# Mutating a minibinder against pyruvate synthase

The target was pyruvate synthase, possibly a single domain of it, from unclassified Candidatus Bathyarchaeota.

Target sequence: MMWEIFWLGRAGQGVITASRLLASAALLEGKHVQAFPQFGAERLGAPVKGYTRISETPIEIHSAISKPDAAVIMDVSLLRGLVQSGNLPKAKLTVVNHGGDEELAKAVRRVNPKVWAVNATGISMGIFQRVIVNTPMVGALIKAMPIVSLESIEKAVLNRFPGAIGEKNVEAVRKAYESAEEVVL

Starting binder sequence: MFWLADVDEDDLIFILETPKGKKPSEKVIKKLKKLYRKYKDLVDKGASDEAIQEVVQQINNFMYRYIESNN

The predicted pose of the binder on its target:
Amino acid sequence: MMWEIFWLGRAGQGVITASRLLASAALLEGKHVQAFPQFGAERLGAPVKGYTRISETPIEIHSAISKPDAAVIMDVSLLRGLVQSGNLPKAKLTVVNHGGDEELAKAVRRVNPKVWAVNATGISMGIFQRVIVNTPMVGALIKAMPIVSLESIEKAVLNRFPGAIGEKNVEAVRKAYESAEEVVL
Amino acid sequence: MFWLADVDEDDLIFILETPKGKKPSEKVIKKLKKLYRKYKDLVDKGASDEAIQEVVQQINNFMYRYIESNN
Repeated sequence: MMWEIFWLGRAGQGVITASRLLASAALLEGKHVQAFPQFGAERLGAPVKGYTRISETPIEIHSAISKPDAAVIMDVSLLRGLVQSGNLPKAKLTVVNHGGDEELAKAVRRVNPKVWAVNATGISMGIFQRVIVNTPMVGALIKAMPIVSLESIEKAVLNRFPGAIGEKNVEAVRKAYESAEEVVL
Repeated sequence: MFWLADVDEDDLIFILETPKGKKPSEKVIKKLKKLYRKYKDLVDKGASDEAIQEVVQQINNFMYRYIESNN
């Protein structure tokens, strides 16, 4: 069994950190992983793209991910842009940081059959008094697609962010896990 | 900004380590750190976009070649 995850965000939103956190949690469960950025001819100012590959068996593949199992979108404006341009990757589901834009969800459903939403911005403002969305988005992902346990994510977060900051990030992951919902149209 | 703006040296080592199932050699780590520090220095000095992108490409190529290698 292999899972392939696509991560999309803006610089400063911690896209590679999210990719690494999921991979680290899978390592804790004895799985095989890859976590890597989009390599290639990136332009200055382009959105940041990351990938996580997880398998129960050794990973022999080194190719890019073209049809991910999930697309995790940290910024709703990037999702709108992909939908409008026809460039949203085909995936089994989309997990997006937004507060209930039904029109956007309908448009995404034309490409990806399932849409999950979480207000990661709202959660992060409540916990950090700042916008820190990467860790709650990991929580929303594993709710929608339970690749690893919530406990493994929490351990990976504490290893990465020790002390009070780590505890706040665990709270953010838990709240996103609890509040993430499939958008029913 | 490039994908490197949000990462530190440990993130880069992790990216190389996990496809191999082992840590890179000290020689590989030293080369990677040298390239990353060149990138950071150029950014801190306000170097041109072209100069920064060239170093980013060097880092991308180094990491990609390492991941593709059988070592």

All structures and binding outcomes here were predicted by computation, not measured.

## P19M

Binder P19, in helix 1, rested against target Q34. Carrying P19M, the binder was predicted to bind far better than the starting design, and this mutant became the parent sequence. M19 reached target Q34, F36 and H62, with a backbone hydrogen bond to H62, while binder T18 gained a hydrogen bond to the target A35 backbone. The longer, flexible side chain probably filled space that proline could not.

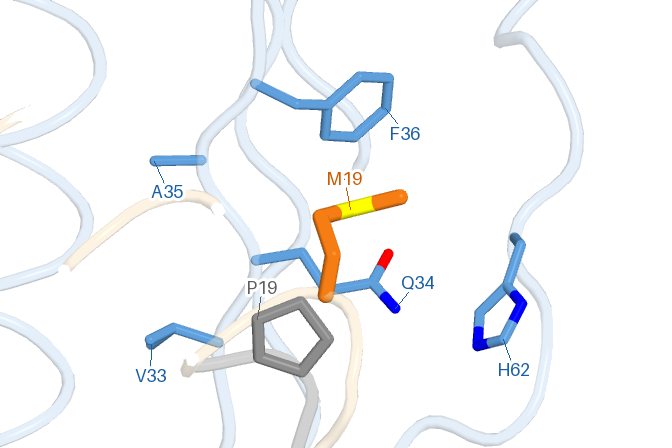
P19M near target Q34, F36 and H62, with the old side chain gray, the new one orange and target residues blue. Throughout, dashed lines are the polar contacts of just the one model drawn; the text counts only contacts that most of the models share.

## F2L+D6Y

In the binder's N-terminal loop, F2 touched target E42 and L44, and D6 hydrogen-bonded to the backbone of target G12 and G14. Judged against the parent sequence, the mutant's predicted hold was far looser. L2 only grazed the target, and Y6 lay against G12 without either hydrogen bond. Those lost bonds may explain the drop, although neither mutation was tested alone.

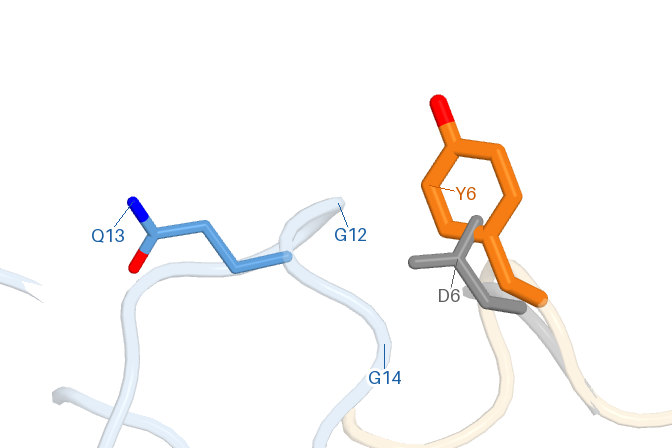
D6Y beside target G12, Q13 and G14.

## T18F

Binder T18, in helix 1, touched target V33 and Q34 and hydrogen-bonded to the A35 backbone. When it came to T18F, predicted binding got much worse. The mutant could not be placed reliably on the target. Phenylalanine lacks threonine's hydroxyl and was probably too bulky for this site.

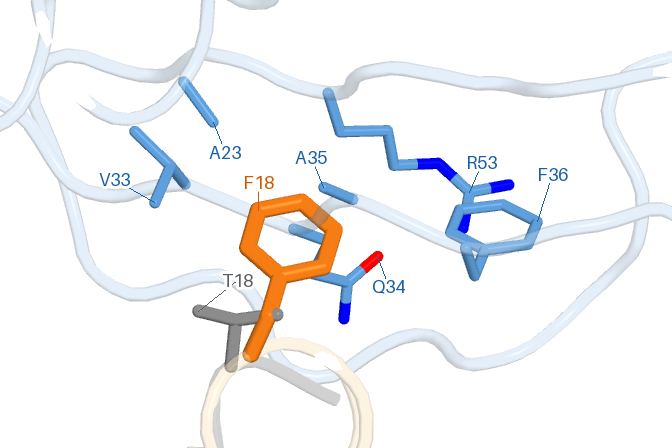
T18F laid onto the parent's pose, near target V33, Q34 and A35.

## I67S

Binder I67, in helix 3, lay against target F39 and H62. With I67S, the binder was expected to bind about as tightly, and the parent sequence was kept. S67 merely brushed target H62, and binder M19 lost its packing there, but binder N60 gained a hydrogen bond to target E42. These changes may have offset one another.

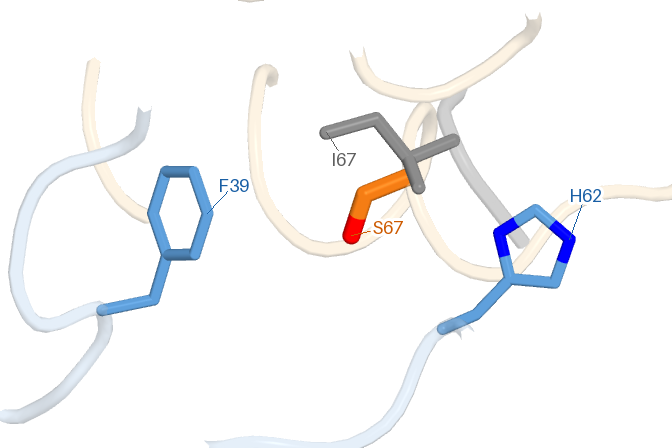
I67S beside target F39 and H62.

## N60Y+M63F

In binder helix 3, N60 hydrogen-bonded to the target G40 backbone and M63 touched target F39. The predicted binding change for N60Y+M63F was a decrease. Both rings met target F39, and Y60 also touched G40 and hydrogen-bonded to E42. However, binder M19 lost its packing against target Q34 and H62, and binder D49 left target L44. Fitting the larger pair may have disturbed contacts elsewhere.

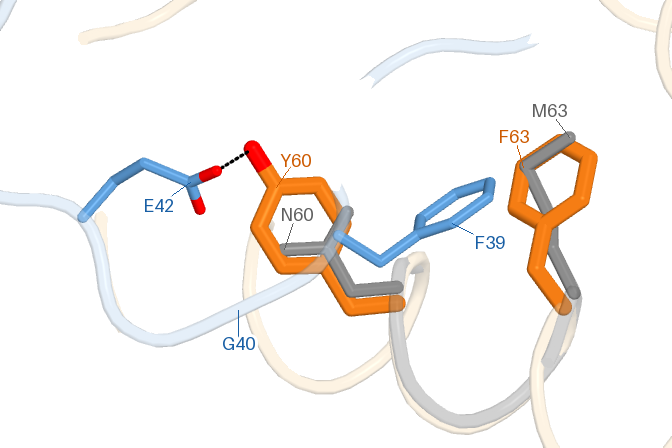
N60Y+M63F near target F39, G40 and E42.

## A5G

Binder A5, in the N-terminal loop, only skimmed target G12. Carrying A5G, the binder was greatly impaired in predicted binding relative to the parent sequence. G5 grazed target V48, binder W3 left target I16, and binder T18 lost its contacts with target Q34 and A35. Glycine's backbone freedom may have loosened the loop, which would explain why so light a contact mattered.

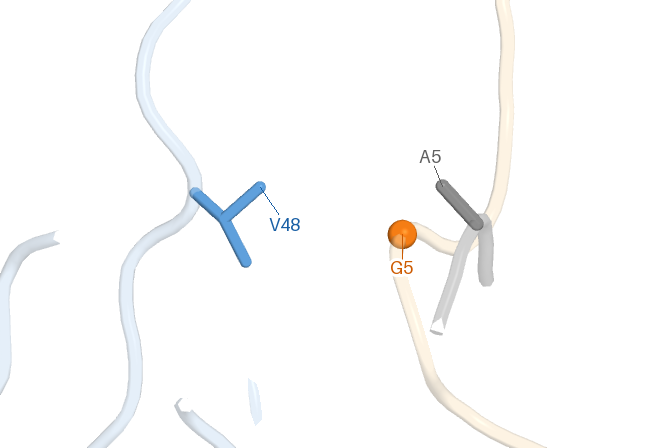
A5G near target V48, with the parent binder laid onto the new pose.

## F14D+I15M

In binder helix 1, F14 nestled against target R20, A23, L27 and A35, and I15 against target F36 and P37. Against the parent sequence, the mutant's computed hold was much looser. No dependable bound arrangement emerged. Putting a charge in place of a ring on this largely hydrophobic patch was a plausible cause, though I15M may have contributed.

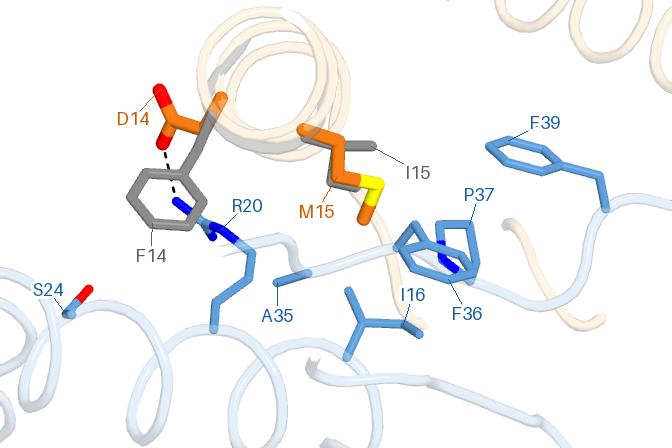
F14D+I15M near target R20, A35, F36 and P37.

## D49F

Binder D49, in helix 3, touched target L44. As for D49F, predicted binding got worse. F49 met target R43 instead, and the binder shifted. Its W3 traded target I16 for F39 and G40, while its F2 lost target E42 and L44. The added bulk seemed to displace the binder from a better position.

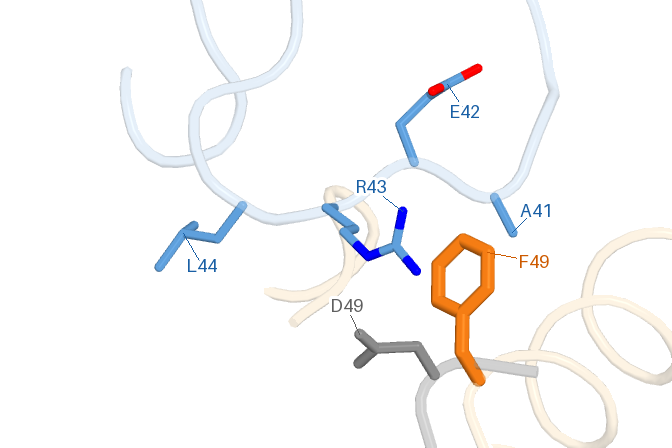
D49F near target E42, R43 and L44.

## Y64Q

Binder Y64, in helix 3, had no consistent target contact in the parent sequence. With Y64Q, the binder was expected to bind more tightly, and the mutation joined P19M in the parent sequence. Q64 settled against target F39, although binder F2 lost target L44. The slimmer, more flexible glutamine may have fitted beside F39 more readily than tyrosine.

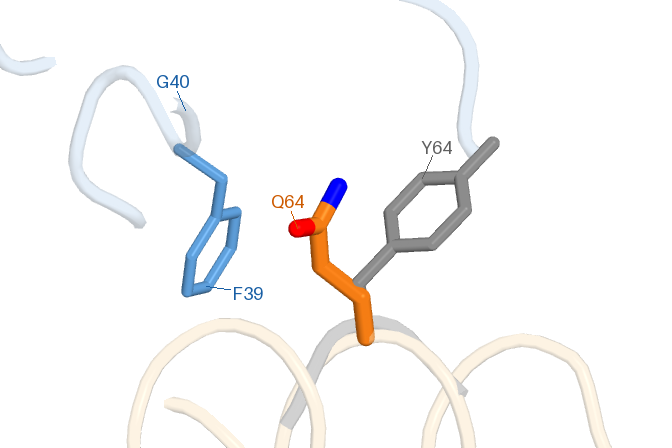
Y64Q beside target F39 and G40.

## F2H

Binder loop residue F2 now rested on target E42. The computed binding change for F2H was negligible, so the parent sequence stayed. H2 made only glancing contact with target A11, L44 and V48, and binder W3 moved from target E42 to F39. Histidine's flat ring may have been an adequate substitute for phenylalanine.

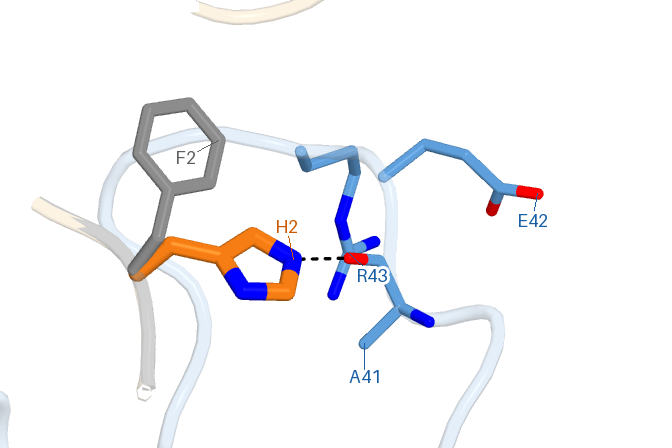
F2H near target A41, E42 and R43.

## V7T

Binder loop residue V7 touched target I16. Carrying V7T, the binder was essentially unchanged in predicted binding, and the mutation was not kept. T7 still met target I16, though binder W3 lost target E42. Threonine has nearly the same branched shape as valine, which probably preserved the fit.

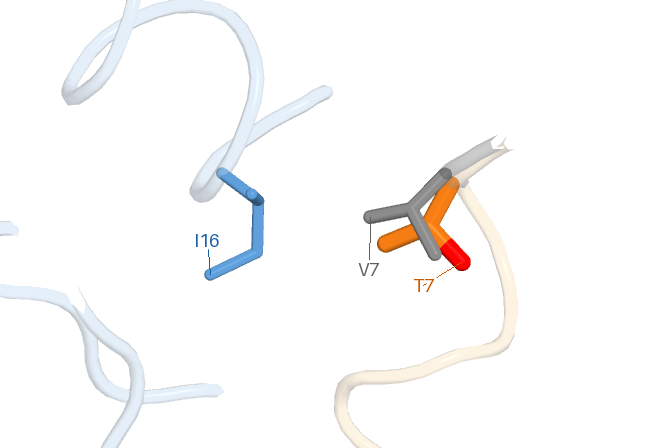
V7T beside target I16.

## F14T

Binder F14 covered target R20, A23, L27 and A35 from helix 1. Compared with the parent sequence, the F14T mutant's modelled grip was far looser. T14 scarcely reached target R20, and binder T18 lost its Q34 contact and A35 hydrogen bond on the target. A small polar side chain apparently could not anchor the helix as the ring had.

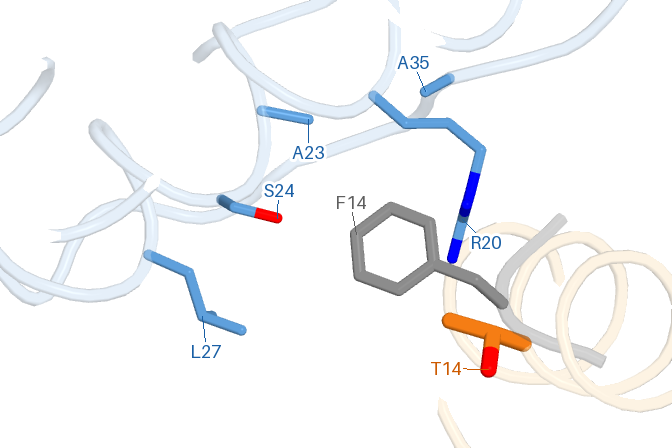
F14T near target R20, A23, L27 and A35.

## M1R+N60S

Binder M1, at the start of the loop, touched target A11, and binder N60, in helix 3, now touched target F39. When it came to M1R+N60S, predicted binding got better, and both mutations entered the parent sequence. R1 only brushed target L44, while S60 kept the F39 contact and hydrogen-bonded to target E42. Binder A5 gained packing against target A11, binder Q53 against target E42, and binder I67 formed a backbone hydrogen bond to target H62. A small serine may have let helix 3 sit closer, but neither mutation could be credited alone.

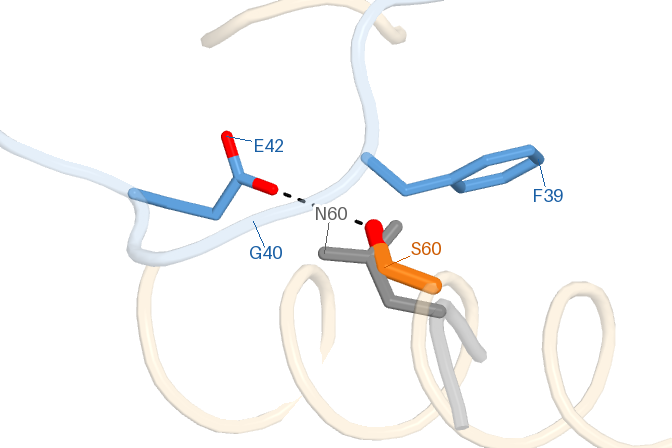
N60S near target F39, G40 and E42.

## F14D

Binder F14, in helix 1, still sat against target R20, A23, L27 and A35. With F14D alone, the binder was expected to bind less tightly than the parent sequence. D14 formed a salt bridge with target R20, and binder D6 gained hydrogen bonds to target I16 and T17, but binder T18 lost target V33, Q34 and A35. The polar gains probably repaid only part of the lost hydrophobic packing.

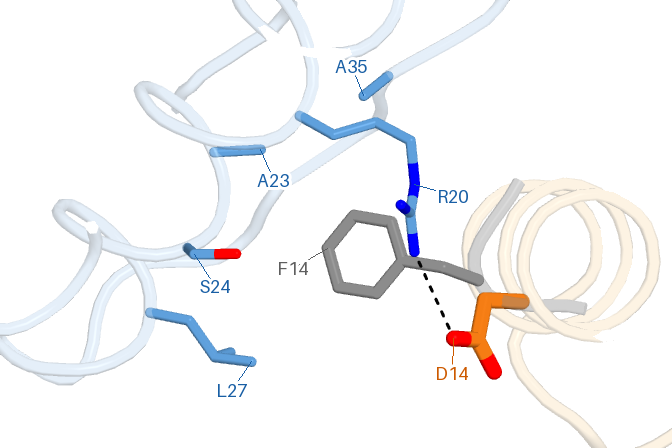
F14D near target R20, A23, L27 and A35.

## F2K

Binder loop residue F2 now lay along target E42, R43 and L44. For F2K, the predicted change in binding was a decrease. K2 retained only E42. Binder Q53 and V56 lost their packing against target E42, and binder S60 hydrogen-bonded to the target G40 backbone in place of E42. Since histidine had been tolerated in an earlier parent, a flat ring may suit this position better than a flexible charged chain.

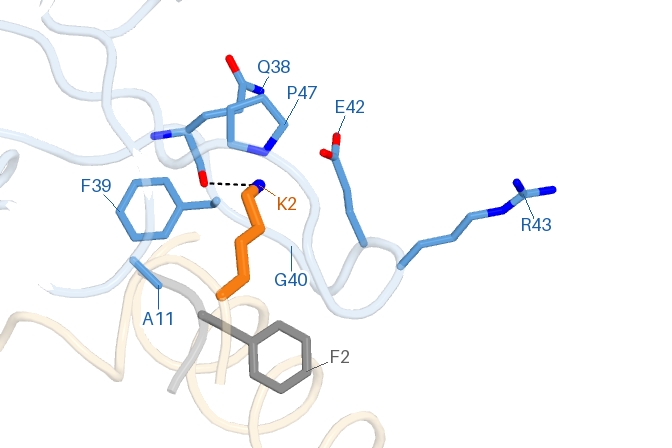
F2K near target A11, E42 and R43.

## D11R

Binder D11, in helix 1, formed a salt bridge with target R20. Carrying D11R, the binder was predicted to be severely impaired relative to the parent sequence. R11 still touched R20 but brought positive charge close to target R20 and R160. Exchanging attraction for repulsion was the likely cause.

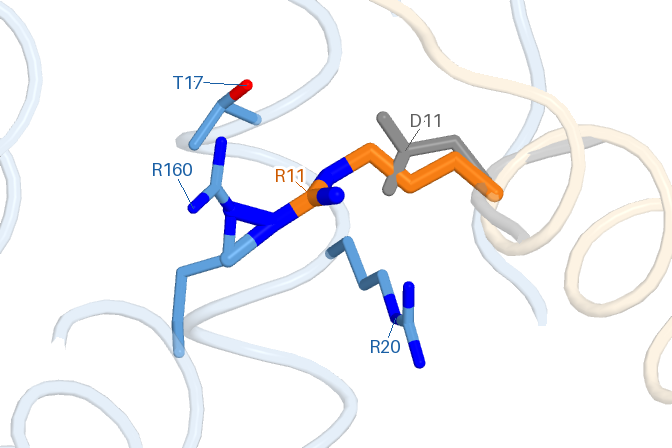
D11R near target T17, R20 and R160.

## Final design and target preferences

The best design carried M1R+P19M+N60S+Y64Q. It was predicted to bind far better than the starting binder, with a confidently modelled interface.

Final binder sequence: RFWLADVDEDDLIFILETMKGKKPSEKVIKKLKKLYRKYKDLVDKGASDEAIQEVVQQISNFMQRYIESNN

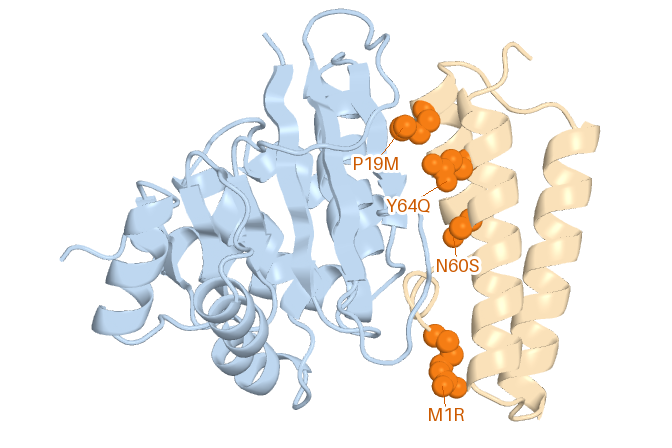
The final complex, with the target pale blue, the binder pale orange and side chains that differ from the start as orange spheres.

The predictions favored an interface anchored by binder helix 1. That meant an acidic residue at 11 facing target R20, a large hydrophobic ring at 14 over target A23, L27 and A35, a small hydrogen-bonding threonine at 18, and a long nonpolar side chain at 19 reaching target F36 and H62.

In binder helix 3, they favored modest polar side chains around target F39 and E42: glutamine at 64 and serine at 60, the latter tested only alongside M1R. In the binder's loop, they favored a ring at 2, alanine at 5 and a small branched residue at 7, and probably aspartate at 6 for its hydrogen bonding to the target backbone.

The predictions argued against positive charge at binder position 11, lysine at 2, glycine at 5, small polar residues at 14, and bulky rings at 18, at 49, or at 60 and 63 together.